User: The starting design is a 63-residue minibinder against SaeR, a DNA-binding response regulator from Bacillota. How does it sit?

Target: MDKNKRETLVNGKRIDLTIKEFDLLWLLASENKRVFSKSELLERVWGYEYDGDANTINVHIFHLREKLQVSDDVPVFIKTVWGLGYKFEMEVTE

Starting design: PSPAERARIEAEIEENRKEVRALRKQYRAVGKQKEPDFFKADMLQAQITKHQERIMVLKRQLQ

Computed backbone of the complex, before any changes:
Amino acid sequence: MDKNKRETLVNGKRIDLTIKEFDLLWLLASENKRVFSKSELLERVWGYEYDGDANTINVHIFHLREKLQVSDDVPVFIKTVWGLGYKFEMEVTE
Amino acid sequence: PSPAERARIEAEIEENRKEVRALRKQYRAVGKQKEPDFFKADMLQAQITKHQERIMVLKRQLQ
């Protein structure tokens, strides 16, 4: 994942993300296994002045997960932590 | 692993892949609803993760 080029690759496949989807993924991936609350994600990606529907994060997480699933073999990177929020988790055992 | 063990492992991998495909179809269907059930969407992703983790374990046994 390359912030400077705003490119996202999954198993070598380029994925087209909106600006908000990319920023959301970037934030989550920047701190592997850290749990971000929905409010924290809204604040960090949309800003403190965002006064829209809390469903905004639900919609974006849904679409981001959908776009990251380029094949059946691609793991789920964004995991739900029930009652707390979401985290990015990638097994790095190589 | 023996040829028989390899065949059994590969069959279990394929069964888990079939489950992932079915769950991904259900996941996409949630997004088509007028008012999507995001709780169900999160549950579906958790189920996909479980199957994919199993696939990873099985793939390590083939090495």

Reply: It lays two helices against the target. On helix 1, R17, R21 and R24 form salt bridges with an acidic target loop carrying D72 and D73. Binder Y27, V30, F38 and A41 gather around target F62. On helix 2, D42 pairs with target R65, F39 and M43 lean against target W82, and Q52 hydrogen-bonds to the acidic loop's backbone. Every structure and outcome here is computed, not measured.

User: What does R24K+D42E do?

Reply: Predicted affinity rises, and this variant becomes the incumbent, the design that further edits build on. Binder K24 keeps the salt bridge to target D72 and the hydrogen bond to the S71 backbone, but gives up the one to the Q69 backbone. E42, a methylene longer than aspartate, retains the salt bridge to target R65 and hydrogen bonds to T80 and Y86. Binder Q52 also gains hydrogen bonds to target Q69 and S71. A better-seated polar network may be the reason, though neither edit can be credited alone.

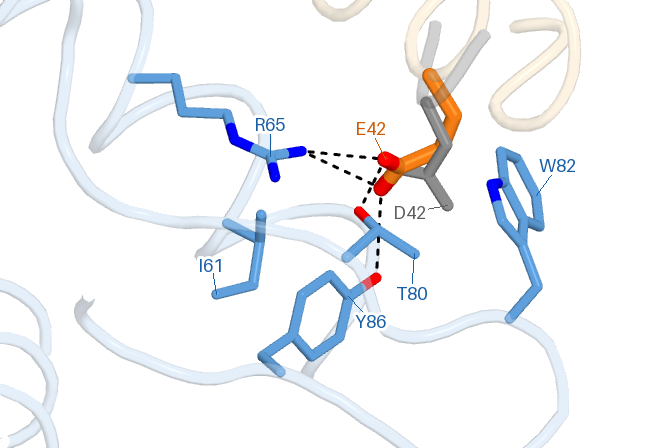
D42E is shown with the old side chain in gray, the new one in orange, and target I61, R65, T80, W82 and Y86 in blue. Throughout, dashed lines are the polar contacts of just the one model drawn; a bond that most other predictions lack is treated as absent in the text.

User: How about Y27L+R28Y+F38H+E42I?

Reply: Predicted binding is far weaker, and no reliable placement emerges. In the incumbent, Y27 and F38 flank target F62, R28 rests against target E66, and E42 pairs with target R65. Isoleucine offers neither charge nor side-chain hydrogen bonds, so losing that pairing along with some aromatic packing is a plausible cause.

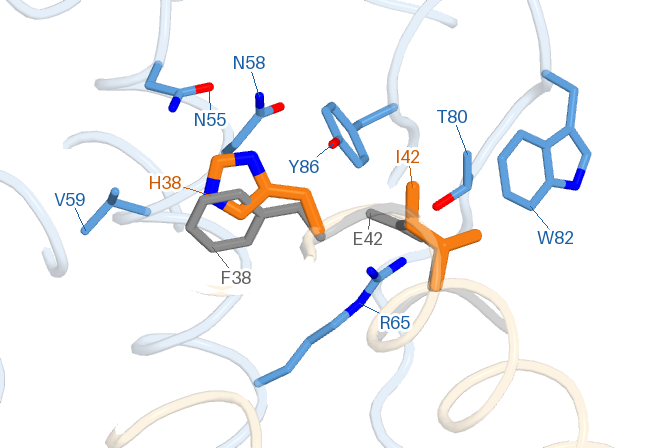
E42I and F38H are overlaid on the earlier design's pose, near target N58, V59, R65 and W82.

User: What happens with A4L+I9K+E10R+M56Q?

Reply: This variant is superior by the score and takes over as incumbent. On helix 2, M56 lies against target P75, whereas Q56 hydrogen-bonds to the backbone of target D73. An amide may suit that polar loop better. The helix 1 positions make no lasting target contact before or after, but they add positive charge and could also contribute.

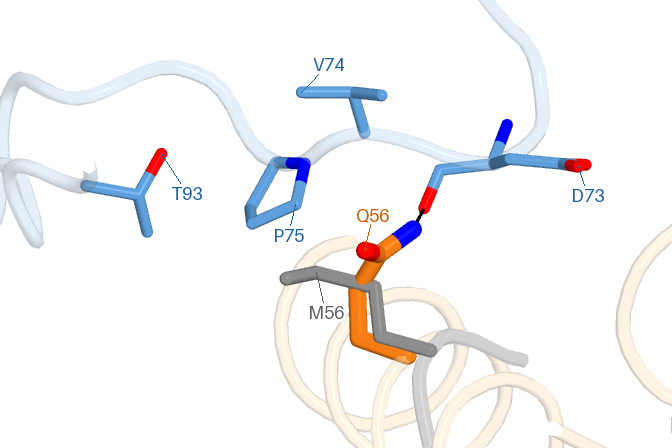
M56Q appears beside target D73, V74, P75 and T93.

User: And Y27H+R28W+E42I?

Reply: It is expected to be a much weaker binder, with no dependable bound arrangement. Binder Y27 normally spans target F62 and E66, and histidine offers less surface for that. R28 only grazes target E66. Isoleucine again removes the binder carboxylate that meets target R65, T80 and Y86, a likely cost that cannot be separated from the other edits.

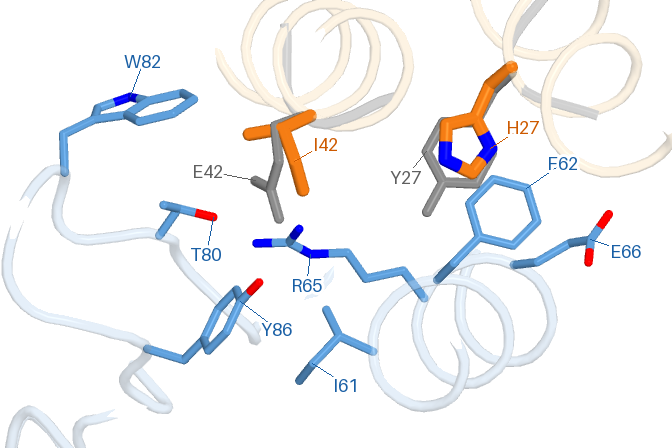
E42I and Y27H are superimposed on the earlier pose, among target F62, R65, E66, T80 and Y86.

User: What comes of R17K+R21M+R28L?

Reply: Predicted affinity falls sharply, and the binder's position becomes uncertain. All three sites lie on helix 1, where R17 and R21 form salt bridges to target D73 and D72. Lysine keeps its site positive, but methionine and leucine are neutral, which probably reduces attraction to this acidic surface.

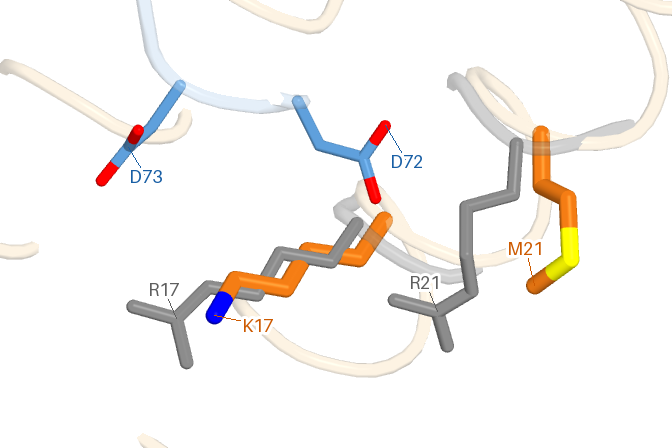
R17K and R21M are drawn with target D72 and D73.

User: How does S2N+Q26K fare?

Reply: Predicted binding is essentially unchanged, so the incumbent stays. Binder position 2, in the opening loop, and position 26, on helix 1, have no persistent contact with the target in either form.

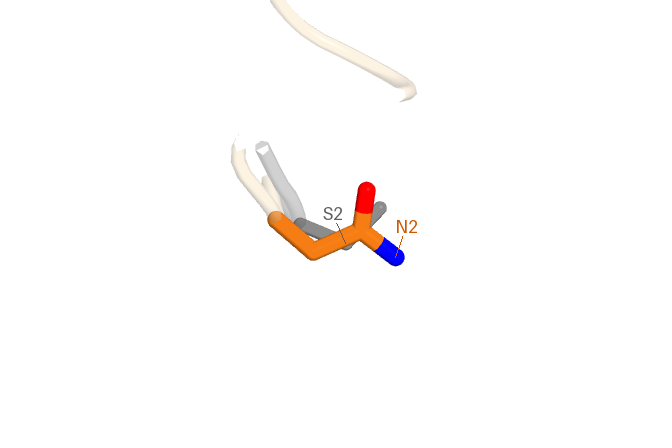
S2N is shown with no target residue close enough to draw.

User: What about F39V+I48R+Q52A?

Reply: The variant is far inferior by the score. On helix 2, A52 still touches target P75 but loses glutamine's hydrogen bonds to Q69 and the backbone of S71, D72 and V74. Target W82 loses contact with both binder position 39 and M43. R48 reaches target Q69 and the S71 backbone, while binder K24 lets go of them. That exchange apparently cannot make up for the two shortened side chains.

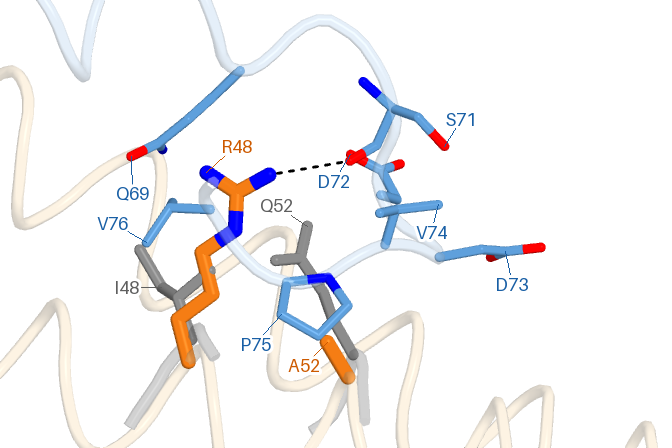
Q52A and I48R are seen along the target stretch from Q69 to V76.

User: What is the effect of P3L+K9I+P36K+E42D?

Reply: Predicted binding is much weaker. D42 keeps the links to target R65, T80 and Y86, the binder's loop residue K36 newly meets target F62, and positions 3 and 9 stay out of the interface. Farther off, binder R17 and R21 lose their salt bridges to the acidic loop, although K24 gains hydrogen bonds there. The shorter acid or the loss of the loop proline may shift how the helices sit.

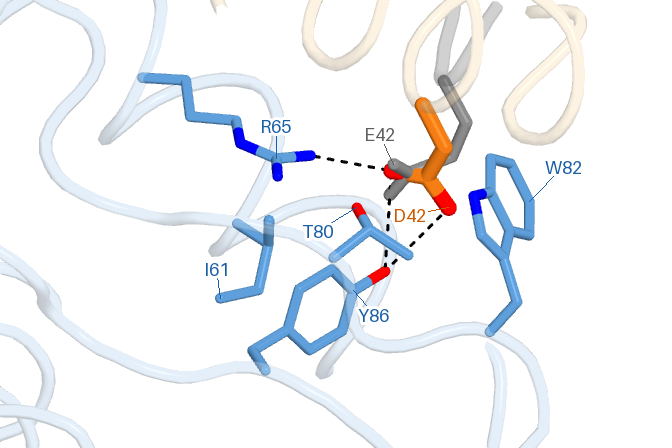
E42D is pictured among target I61, R65, T80, W82 and Y86.

User: And Y27Q+T49R+Q52E+K59N?

Reply: Predicted affinity drops steeply, leaving no trustworthy pose. The edits remove the binder's ring at position 27 from target F62 and its K59 charge from target D73. E52 would bring a negative charge to the acidic loop and, unlike glutamine, cannot donate side-chain hydrogen bonds. Any of these could matter, as could a bulky arginine where T49 only brushes target P75 and K79.

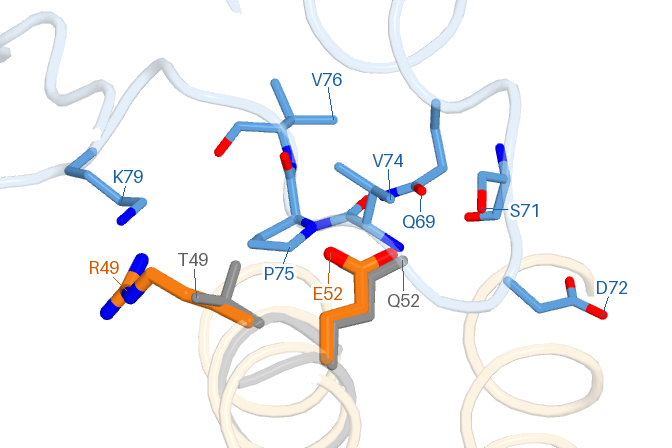
Q52E and T49R are laid onto the earlier pose beside target Q69, D72, P75 and K79.

User: How does R17L+I55R compare?

Reply: By the score it is greatly inferior. Binder R17 and I55 approach target D73 from different helices, through a salt bridge and through packing, and neither replacement holds a target contact. Binder K24 also loses its salt bridge to target D72. An arginine at 55 seemingly does not substitute for the one at 17.

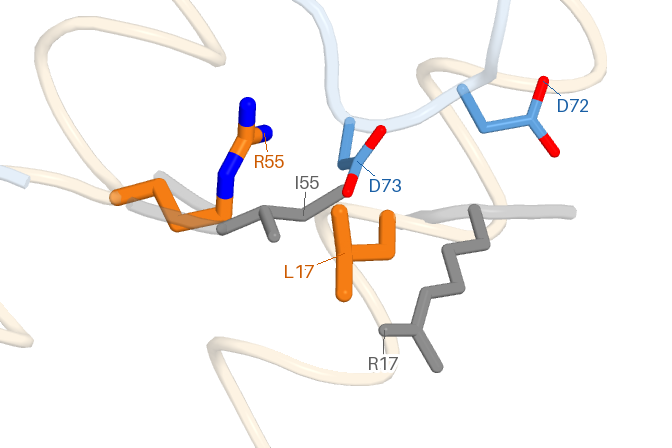
R17L and I55R appear with target D72 and D73.

User: What does R17E+Y27I+M43Q+Q45E give?

Reply: A far weaker binder is expected, and it cannot be placed with confidence. E17 would face target D73 with a like charge, I27 lacks the ring that meets target F62, and Q43 makes a partner of target W82 more polar. Binder Q45 lies against target R65, where an acid might seem attractive, but its own effect is hidden in this combination.

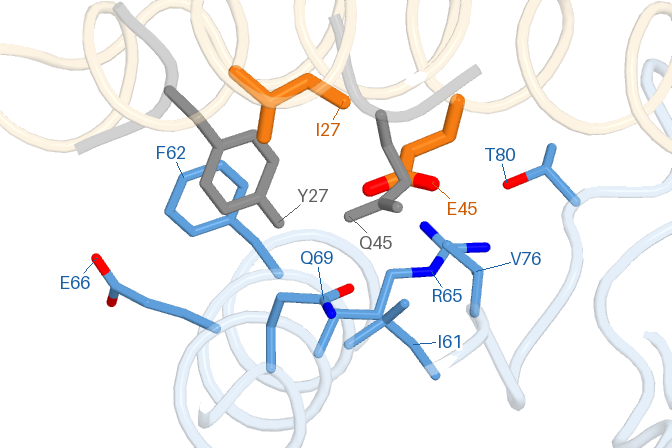
Y27I and Q45E are shown near target F62, R65, E66 and Q69.

User: How about P1S+A29K+Q33E?

Reply: Predicted binding is stronger, making this the new incumbent. Binder positions 1 and 33 are in loops and 29 is on helix 1. None engages the target consistently before or after, so the contacts do not explain the gain.

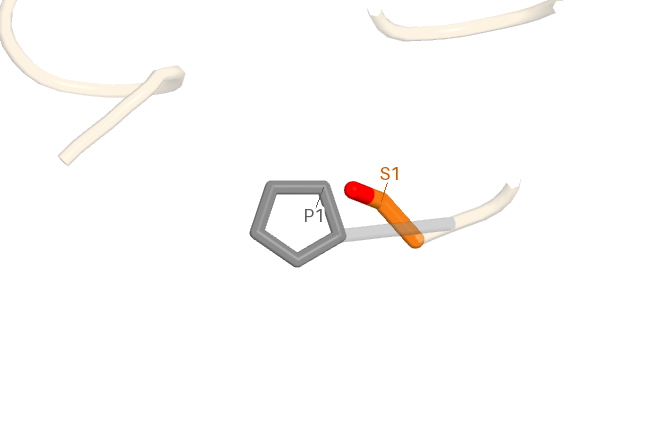
P1S is displayed without any target residue in drawing range.

User: What happens with S2N+K24R+E42D+Q56M?

Reply: There is a large fall in predicted affinity. N2 remains out of contact, and the other edits restore starting residues. R24 keeps the salt bridge to target D72 but trades the backbone hydrogen bond at S71 for one at Q69. D42 loses its hydrogen bond to target T80, M56 lacks the one to target D73, and binder Q52 loses those to target Q69 and S71. This suggests that K24, E42 and Q56 help as a set.

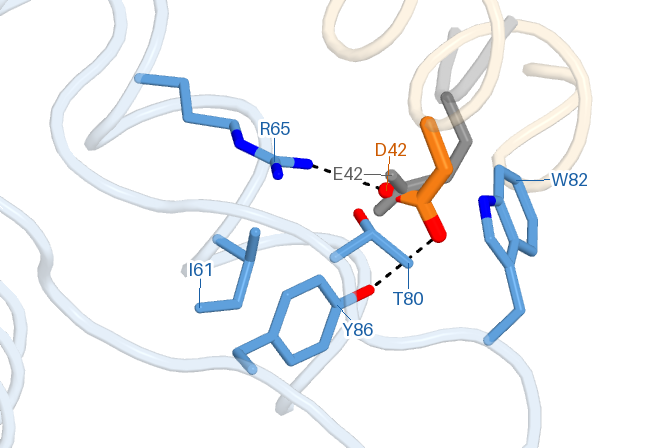
E42D is drawn beside target I61, R65, T80, W82 and Y86.

User: And V30I+Q56D+R60K?

Reply: This one is inferior by the score by a wide margin, with no settled pose. Binder Q56 hydrogen-bonds to the backbone of target D73, so a shorter, negative aspartate could both lose that bond and be repelled. Extra bulk where V30 meets target F62 may also count, while R60 has only a glancing contact with target V92.

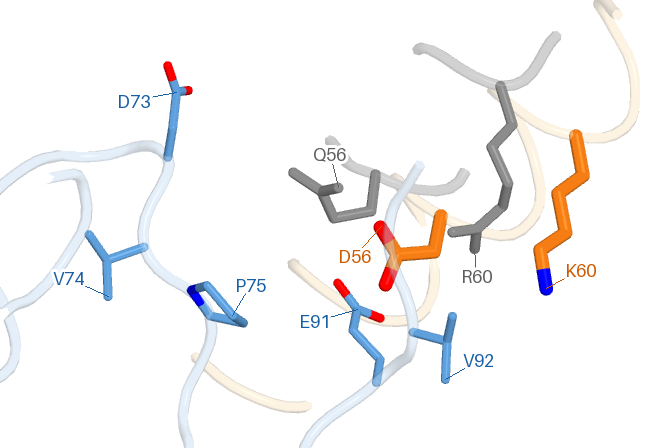
Q56D and R60K are pictured with target D73, P75, E91 and V92.

User: What about R17E+V20M?

Reply: Predicted binding weakens greatly. On helix 1, R17 pairs with target D73 and V20 touches target D72, but both new side chains are disengaged. Binder R21 and K24 also lose their salt bridges to target D72, with K24 finding other hydrogen bonds nearby. Charge repulsion or methionine's greater length may displace this part of the helix.

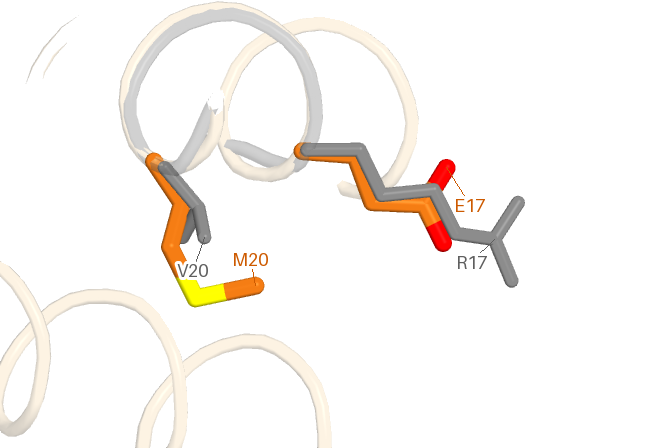
R17E and V20M are shown with the old binder laid onto the new pose and no target residue near enough to draw.

User: How does Y27M+Q52R do?

Reply: It is expected to be a far weaker binder, and its placement is unresolved. Methionine lacks the ring and hydroxyl of binder Y27, which contacts target F62 and E66 and hydrogen-bonds to the F62 backbone. Arginine at 52 complements the target loop's charge, but may be too long for glutamine's close fit against the backbone.

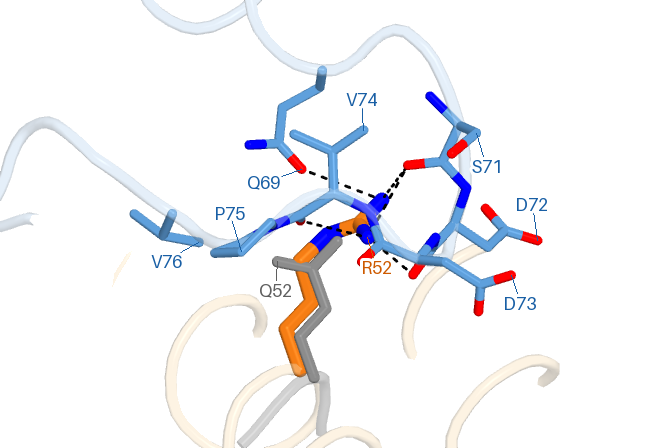
Q52R appears alongside target Q69, S71, D72, D73, V74 and P75.

User: What comes of R17N+F38N+I55S?

Reply: Predicted affinity falls a long way, and no convincing complex is modelled. Binder F38 covers target N55, N58, V59 and F62, while R17 and I55 both meet target D73. Small polar replacements probably give up packing and charge pairing at both ends of the interface.

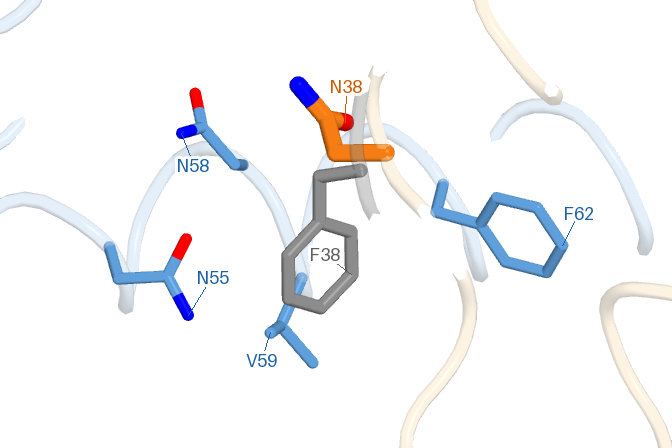
F38N is seen with target N55, N58, V59 and F62.

User: Which design is best overall?

Reply: It is the incumbent carrying R24K+D42E, A4L+I9K+E10R+M56Q and P1S+A29K+Q33E. Its predicted binding is far stronger than the starting design's, and its interface is modelled with confidence.

Final design: SSPLERARKRAEIEENRKEVRALKKQYRKVGKEKEPDFFKAEMLQAQITKHQERIQVLKRQLQ

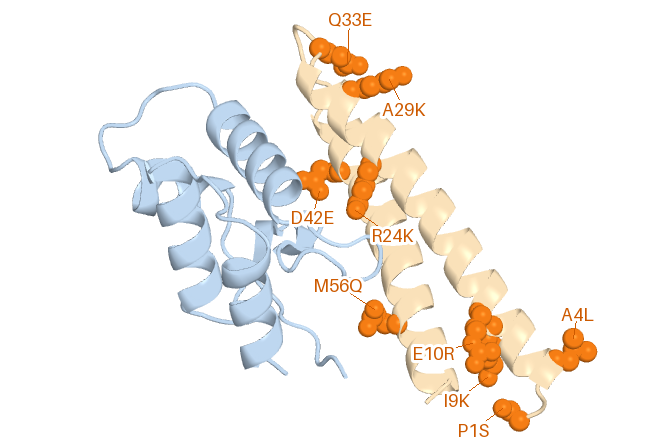
The whole final complex shows the target in pale blue and the binder in pale orange, with side chains that differ from the start as orange spheres.

User: What does this target want from a binder?

Reply: The predictions favor positive charge around target D72 and D73, supplied by binder R17, R21, K24 and K59, with V20 and I55 packed alongside. They also favor neutral amides at binder 52 and 56, which hydrogen-bond to that loop's backbone.

Around target F62 they favor aromatic Y27 and F38 with small, nonpolar V30 and A41, and against target W82, hydrophobic F39 and M43. At binder 42, glutamate appears to serve target R65, T80 and Y86 better than aspartate or isoleucine.

They argue against acids facing the acidic loop, stripping arginines from helix 1, and replacing binder Y27, F38 or Q52. Every variant combines several edits, so these preferences are inferred from recurring patterns and contacts, with no single position tested alone.